Editing a nanobody against a DUF1330 protein

The target is a DUF1330 domain-containing protein from Burkholderiaceae, or possibly one domain of it: MSAYVVAEVEVKDRAAYESYLPIAAEALKIYGGKFIARGGVAEALEGEPAKPRVVIIEFASAEQARRWHSSPEYAPGLKMRQAAADARLLLVDGL

The starting nanobody, numbered sequentially along its chain, is: QVQLVESGGGLVQPGRSLRLSCAASGYTISRAYSAWYRQAPGKQRELVASINHDGSTDYADSVKGRFTISRDNGKNTVYLQMNSLKPEDTAVYYCNVDYGQYWGQGTQVTVSS

The two are predicted to dock like this:
Amino acid sequence: MSAYVVAEVEVKDRAAYESYLPIAAEALKIYGGKFIARGGVAEALEGEPAKPRVVIIEFASAEQARRWHSSPEYAPGLKMRQAAADARLLLVDGL
Amino acid sequence: QVQLVESGGGLVQPGRSLRLSCAASGYTISRAYSAWYRQAPGKQRELVASINHDGSTDYADSVKGRFTISRDNGKNTVYLQMNSLKPEDTAVYYCNVDYGQYWGQGTQVTVSS
């Protein structure tokens, strides 16, 4: 059963965030993450808008998504993102 | 696929103006972080101007007061208006969308007497 990481990001430090993105992409590749939305327009149809940058990543399972998020390969990127941006990451079960 | 196509470069005399355009396809640029970078021969690529999701802008010190970045959501296009051009502005100018994720091929700007 697929699972999805939904990230909402407000970038505070552009240069640091630009440096983070390739590290994040490489870690996702190792753990089988597939971008299905990557910073496109996220329109609020109802309620409060999301943070400005929205990313959706598909994984083969919620377990694989957790492995990526806690992985040694992602750990440097996690630290960089947290320093460069305000973010909310949700892990969502698929059907 | 996302494509960014720059246009509007050319050879101009010092003190003249140019307007660069970056037309996006396969990606809607409204509210997207967009930027213009430039790279002169033998130099590192440098940020020139940026426009944030909320329309706020930022500029390199060397171009403040002379260059203006803008976004036309109806045309899905980012612009760089370059006034009072100097020889030091000579470079290949690149459009960037989404914090380095998408890049155009570049357009040459040459400022020479």

All structures and binding outcomes here are computed predictions, and none has been measured in an assay.

Q: In trial 1, is the Y33R variant predicted to bind the target less or more avidly than the starting design?

A: Far less avidly. The binder's Tyr33, in CDR1, rests against the target's Arg14, and with arginine in its place the model cannot dock the binder with confidence. An aromatic ring suits a positively charged neighbor, whereas a second arginine probably repels it. The starting design remains the parent, the best design so far and the base for the next edit.

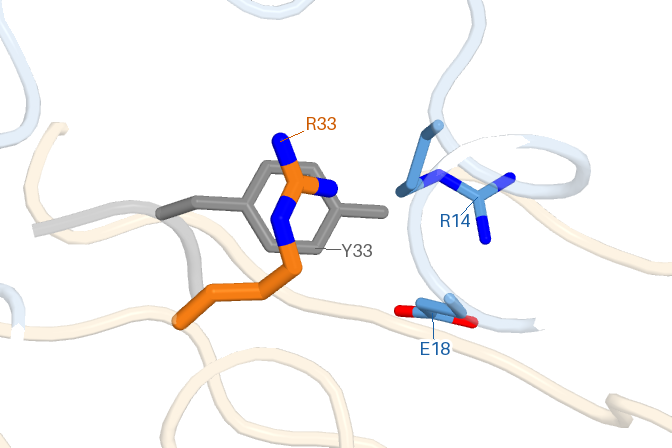
Y33R beside the target's Arg14 and Glu18, with the old side chain in gray, the new one in orange and target residues in blue. The close-ups each come from a single predicted structure, whose polar contacts are dashed; the text counts only contacts that most of the models share.

Q: In trial 2, does Y27F+Y33F do anything to predicted binding?

A: Yes, it strengthens it. Each CDR1 ring loses its hydroxyl but keeps its place, Phe27 over the target's loop residues Gly39 and Gly40, and Phe33 against Arg14. Tyr27's hydrogen bond to the Gly39 backbone disappears, so ring contact seems to matter more than that bond. No new contact explains the gain, and neither edit can take the credit alone. Both enter the new parent.

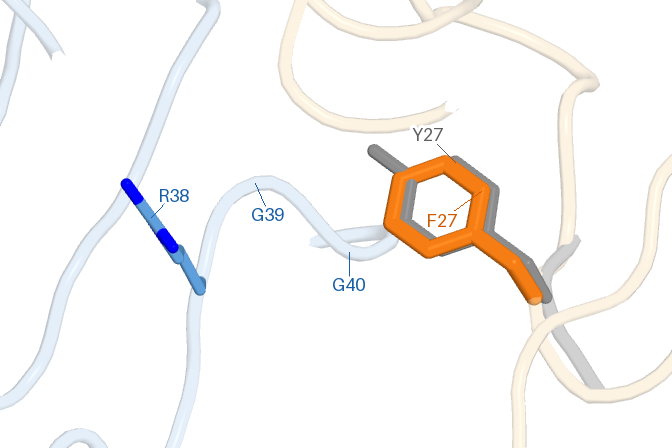
Y27F with the target's Arg38, Gly39 and Gly40.

Q: For trial 3, what is the expected effect of F33P on affinity?

A: Predicted affinity falls sharply, and no reliable complex emerges. Proline has no aromatic face to offer the target's Arg14, and it may also distort the backbone of CDR1. Phe33 stays.

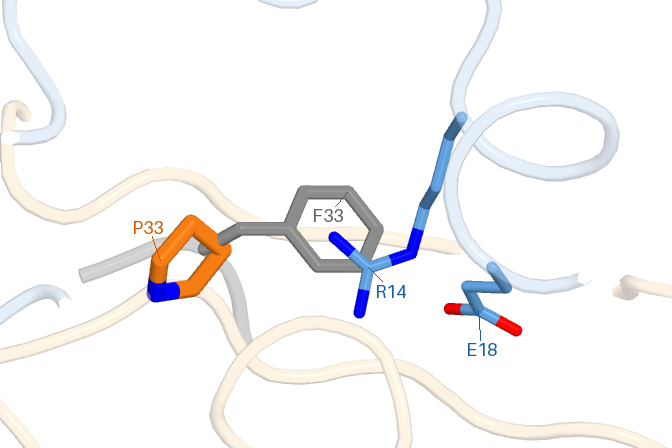
F33P with the target's Arg14 and Glu18.

Q: Is the F33K+Y99P variant of trial 4 predicted to be the better binder?

A: No, it is predicted to be much worse, and its placement is uncertain. Lysine puts a positive charge where Phe33 meets the target's Arg14. Proline removes the binder's Tyr99, the CDR3 ring that touches the target's Val11, Arg14, Tyr17 and Arg53. Either change could be responsible, and neither is kept.

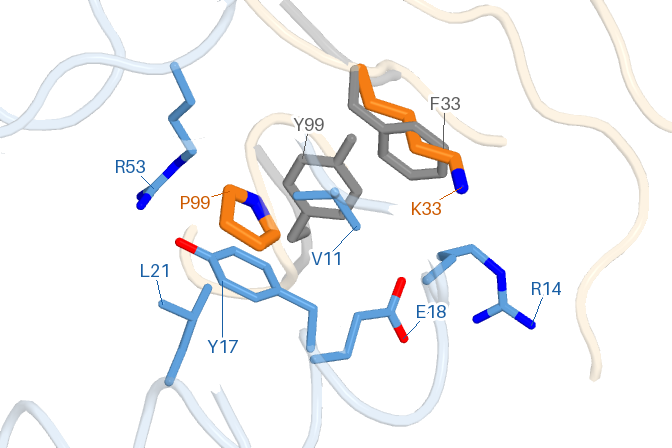
F33K+Y99P laid onto the parent's pose, with the target's Val11, Arg14, Tyr17 and Arg53.

Q: Does F27I+T28D, in trial 5, improve or worsen modelled binding?

A: It worsens it greatly, leaving no trustworthy binding mode. In the parent's CDR1, Phe27 covers the target's Gly39 and Gly40, while Thr28 touches Val41. Branched isoleucine may fit the exposed glycine backbone less well than a flat ring, and aspartate brings a charge to a nonpolar valine. The two effects cannot be separated, and the parent stands.

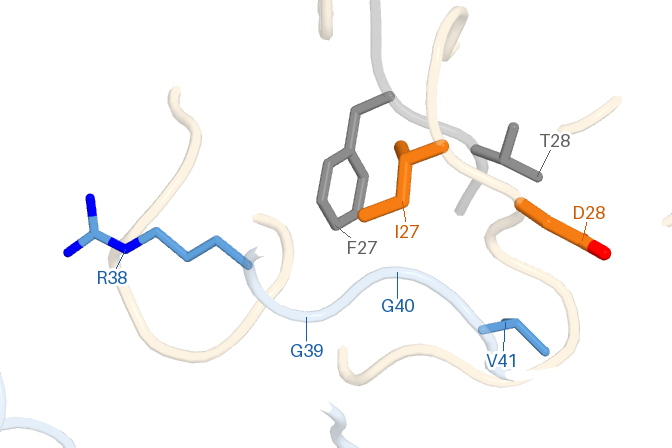
F27I+T28D with the target's Gly39, Gly40 and Val41.

Q: Is the Y99L variant of trial 6 expected to be a stronger binder than the parent?

A: No, far weaker. Leucine is hydrophobic, yet the model no longer settles on a complex. The binder's Tyr99 lies among the target's Val11, Tyr17, Arg14 and Arg53, and a site with two arginines probably needs the reach and aromatic surface that leucine lacks. Tyr99 is retained.

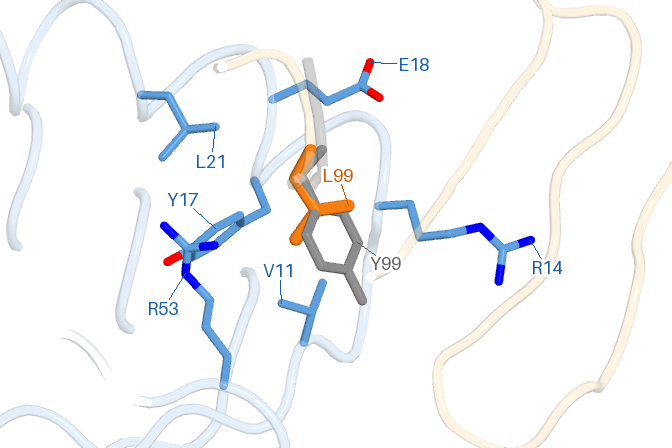
Y99L with the target's Val11, Arg14, Tyr17 and Arg53.

Q: In trial 7, does the model have F27Y+Q101D binding less or more avidly than the parent?

A: Much less avidly. The parent's Gln101, in CDR3, lies against the target's Arg38 and hydrogen bonds to it, while Phe27 covers Gly39 and Gly40. Aspartate might seem a natural partner for Arg38, and tyrosine merely restores the starting residue, but the variant cannot be placed with any certainty. The contacts do not explain why, and both edits are dropped.

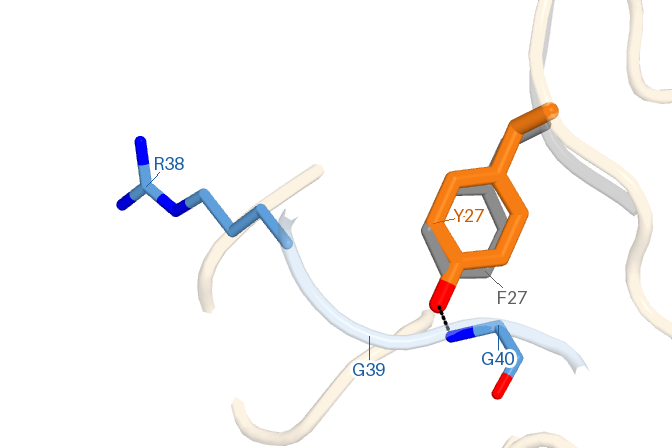
F27Y with the target's Arg38, Gly39 and Gly40.

Q: Does Q101T, in trial 8, change predicted binding at all?

A: Yes, it strengthens it. Thr101 still touches the target's Arg38 but gives up glutamine's hydrogen bond to it. Next door, the binder's Tyr102 gains a hydrogen bond to the Arg38 backbone. The shorter, branched side chain may let this end of CDR3 settle more snugly against the target's strand. Q101T joins the two phenylalanines in the new parent.

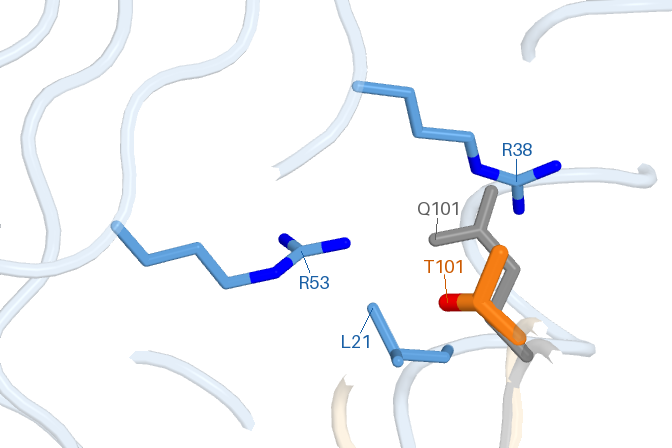
Q101T with the target's Leu21, Arg38 and Arg53.

Q: What does Y99M+T101K do to computed affinity in trial 9?

A: Computed affinity drops steeply, with no convincing docked structure. Flexible methionine replaces the ring that sits between the target's Arg14 and Arg53, and lysine brings a positive charge to where Thr101 meets Arg38. Both are plausible liabilities, though their shares are unknown. The parent is unchanged.

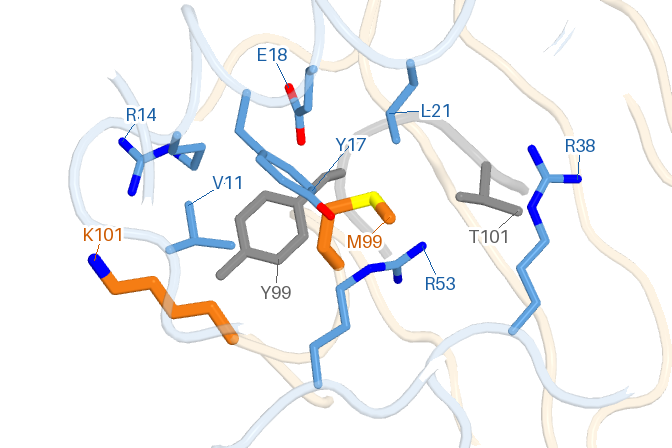
Y99M+T101K with the target's Val11, Arg14, Tyr17, Arg38 and Arg53.

Q: Is F27R+D98G, in trial 10, predicted to make the better binder?

A: No, it is predicted to be far worse, and the binder shifts on the target. Arg27 leaves the glycine loop contacts of Phe27 to touch the target's Val41 and form a salt bridge with Glu43. In CDR3, Asp98's salt bridge to the target's Arg53 gives way to a hydrogen bond from the Gly98 backbone.

The binder's Arg31 and Asn52 gain hydrogen bonds to the backbone of the target's Ala50 and Val11, respectively, and the binder's His53 gains one to Glu10. However, its Thr28 loses Val41, its framework Tyr37 loses a hydrogen bond to Arg14, and its Tyr99 no longer touches Arg14. The new polar contacts apparently cannot replace the original fit, and neither edit is kept.

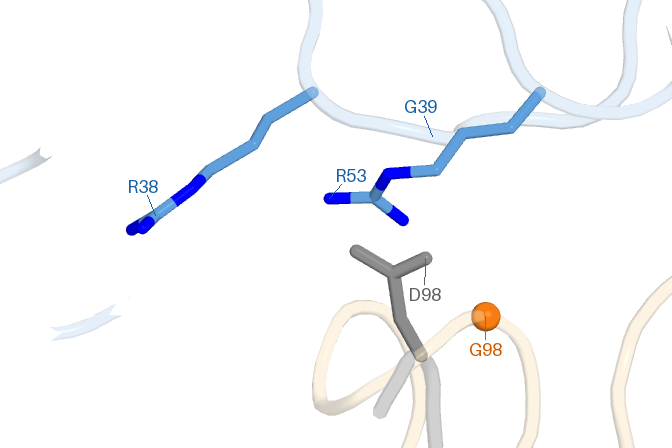
D98G with the target's Arg38, Gly39 and Arg53.

Q: In trial 11, is Y99A expected to improve or worsen binding?

A: It is expected to worsen it severely. The model finds no dependable pose once the binder's tyrosine is cut back to a methyl group. Alanine presumably leaves a gap among the target's Val11, Arg14, Tyr17 and Arg53, which suggests that the ring itself anchors the complex. Tyr99 stays.

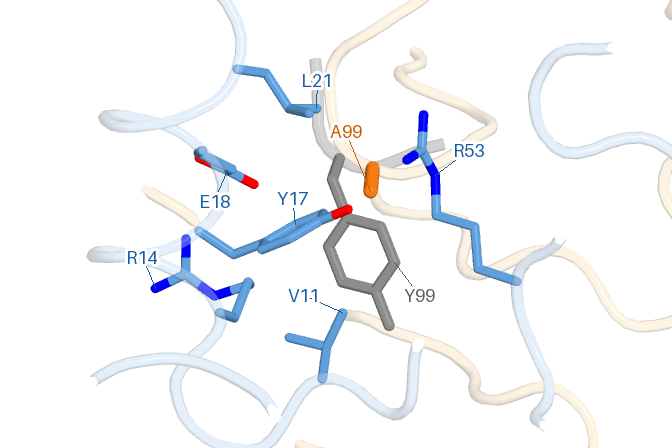
Y99A laid onto the parent's pose, with the target's Val11, Arg14, Tyr17 and Arg53.

Q: Is the F27Y+F33Y variant of trial 12 a stronger predicted binder than the parent?

A: No, weaker. Both CDR1 rings keep their contacts, and Tyr27 recovers its hydrogen bond to the target's Gly39 backbone, but the binder's Tyr102 loses its bond to the Arg38 backbone. The phenylalanine pair is thus favored with threonine at 101, as it is with glutamine there in trial 2, and it remains in the parent.

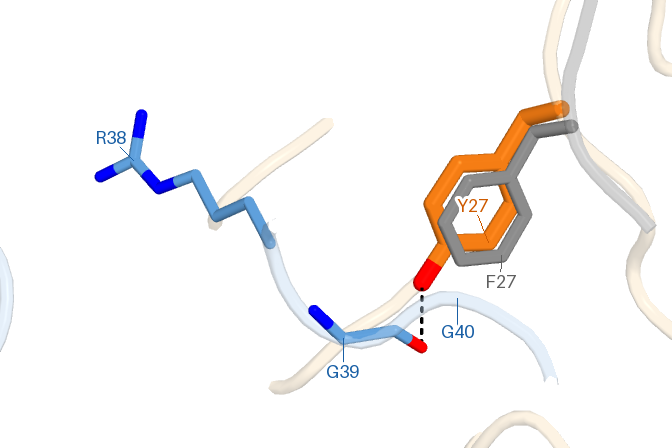
F27Y with the target's Arg38, Gly39 and Gly40.

Q: In trial 13, should the Y99P variant bind less or more avidly than the parent?

A: Far less avidly, by prediction, and its position on the target is unresolved. Proline takes away the ring that contacts the target's Val11, Arg14, Tyr17 and Arg53, and may also kink CDR3. Since this edit is so damaging alone, trial 4 says little about lysine at 33. The parent keeps Tyr99.

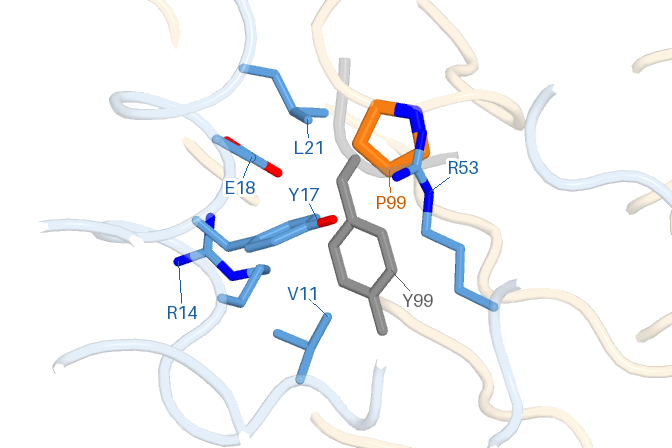
Y99P laid onto the parent's pose, with the target's Val11, Arg14, Tyr17 and Arg53.

Q: Does F27L+Y99M, in trial 14, have any effect on modelled binding?

A: Yes, it weakens it drastically, and no credible complex forms in the model. Two binder rings become nonaromatic hydrophobic chains, one over the target's Gly39 and Gly40 and the other between Arg14 and Arg53. Given the other replacements of Tyr99, methionine could account for the loss, so leucine at 27 cannot be judged separately. Both edits are discarded.

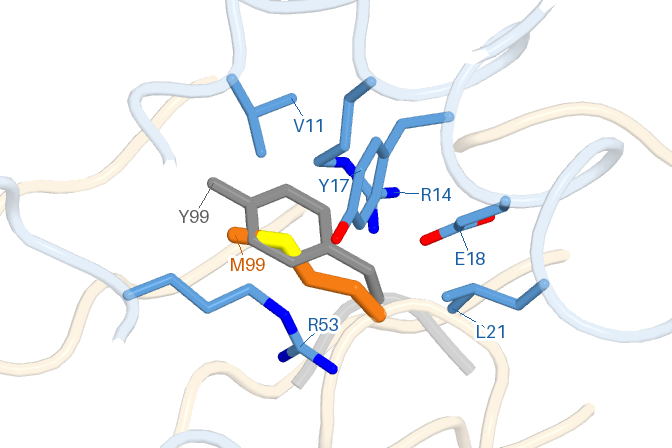
Y99M with the target's Val11, Arg14, Tyr17 and Arg53.

Q: For trial 15, how does D98N affect predicted affinity?

A: Predicted affinity decreases by a wide margin. Asparagine is about the size of aspartate but neutral, and the salt bridge and close contact with the target's Arg53 disappear. Asn98 instead touches Gly39 and hydrogen bonds to the Arg38 backbone, while the binder's Tyr102 loses its own bond to that backbone. This single edit points to the negative charge as what matters, and Asp98 is retained.

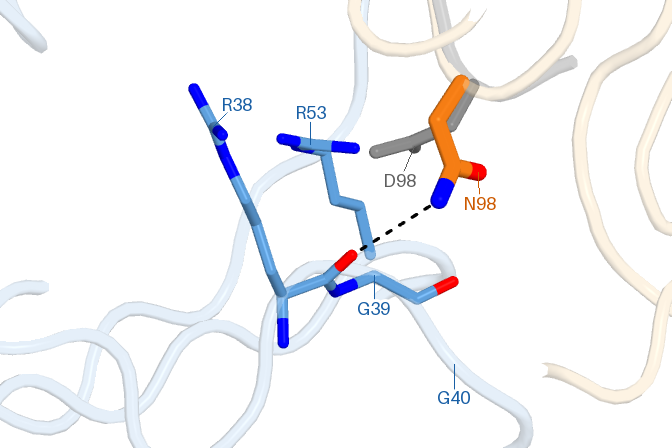
D98N with the target's Arg38, Gly39, Gly40 and Arg53.

Q: Is the F27Y+T101Q variant of trial 16 predicted to be the better binder?

A: No, it is predicted to be much worse. Tyr27 again hydrogen bonds to the target's Gly39 backbone, and the longer Gln101 touches Leu21 as well as Arg38. Yet the binder's Asp98 no longer nestles against Arg53, and its Tyr102 loses the bond to the Arg38 backbone. Extra contacts at the edited positions seem to come at the expense of the fit elsewhere in CDR3. The parent stands.

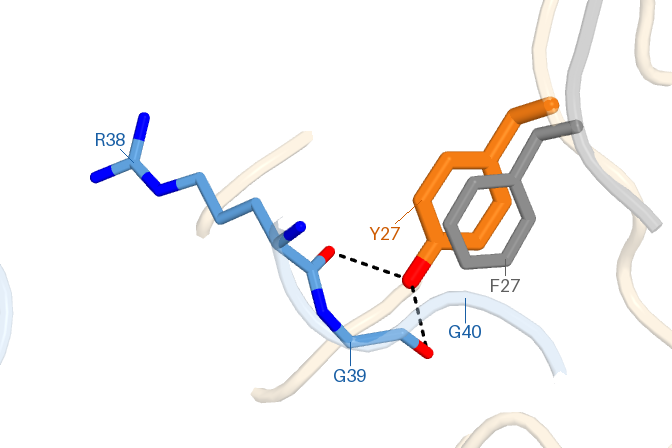
F27Y with the target's Arg38, Gly39 and Gly40.

Q: In trial 17, does D98H+Y99R improve or worsen computed binding?

A: It worsens it greatly, and the model cannot position the binder reliably. Histidine removes the negative charge paired with the target's Arg53, while arginine swaps the Tyr99 ring for a positive charge near both Arg14 and Arg53. Lost attraction and added repulsion may both contribute. Neither edit is carried forward.

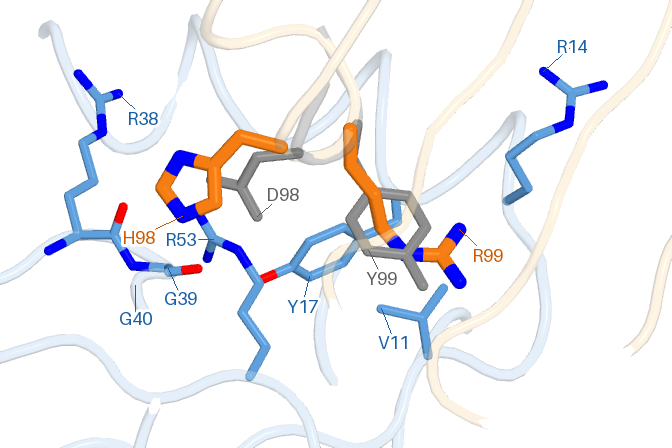
D98H+Y99R laid onto the parent's pose, with the target's Val11, Arg14, Tyr17 and Arg53.

Q: Which design is best overall?

A: The design from trial 8, carrying Y27F+Y33F+Q101T. It is predicted to bind far better than the starting nanobody, with a confidently modelled interface.

Its sequence is: QVQLVESGGGLVQPGRSLRLSCAASGFTISRAFSAWYRQAPGKQRELVASINHDGSTDYADSVKGRFTISRDNGKNTVYLQMNSLKPEDTAVYYCNVDYGTYWGQGTQVTVSS

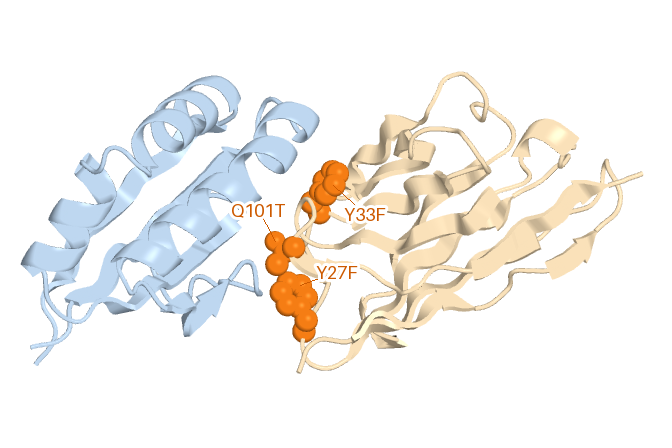
The whole final complex, with the target in pale blue, the binder in pale orange and the side chains that differ from the start as orange spheres.

Q: What does this target want from a binder?

A: The predictions favor aromatic rings and a well-placed negative charge against a surface marked by Arg14, Arg38 and Arg53. In the binder's CDR3, they favor Tyr99 among the target's Val11, Arg14, Tyr17 and Arg53, and Asp98 paired with Arg53. Compact, neutral Thr101 suits Arg38 and goes with a hydrogen bond from the binder's Tyr102 to the Arg38 backbone.

In CDR1, the predictions favor rings over the target's Gly39 and Gly40 and against Arg14, with Phe27 and Phe33 together preferred to two tyrosines. Supporting contacts come from the binder's Thr28 on Val41, its CDR2 His53 on Pro52, and its framework, where Leu47 touches Arg14 and Tyr37 hydrogen bonds to Arg14 and Glu18. None of these four is edited in isolation.

The predictions argue against nonaromatic residues at binder positions 33 and 99, against neutralizing Asp98, and against positive charges facing the target's arginines. They also discourage chasing an extra hydrogen bond when it costs the surrounding fit.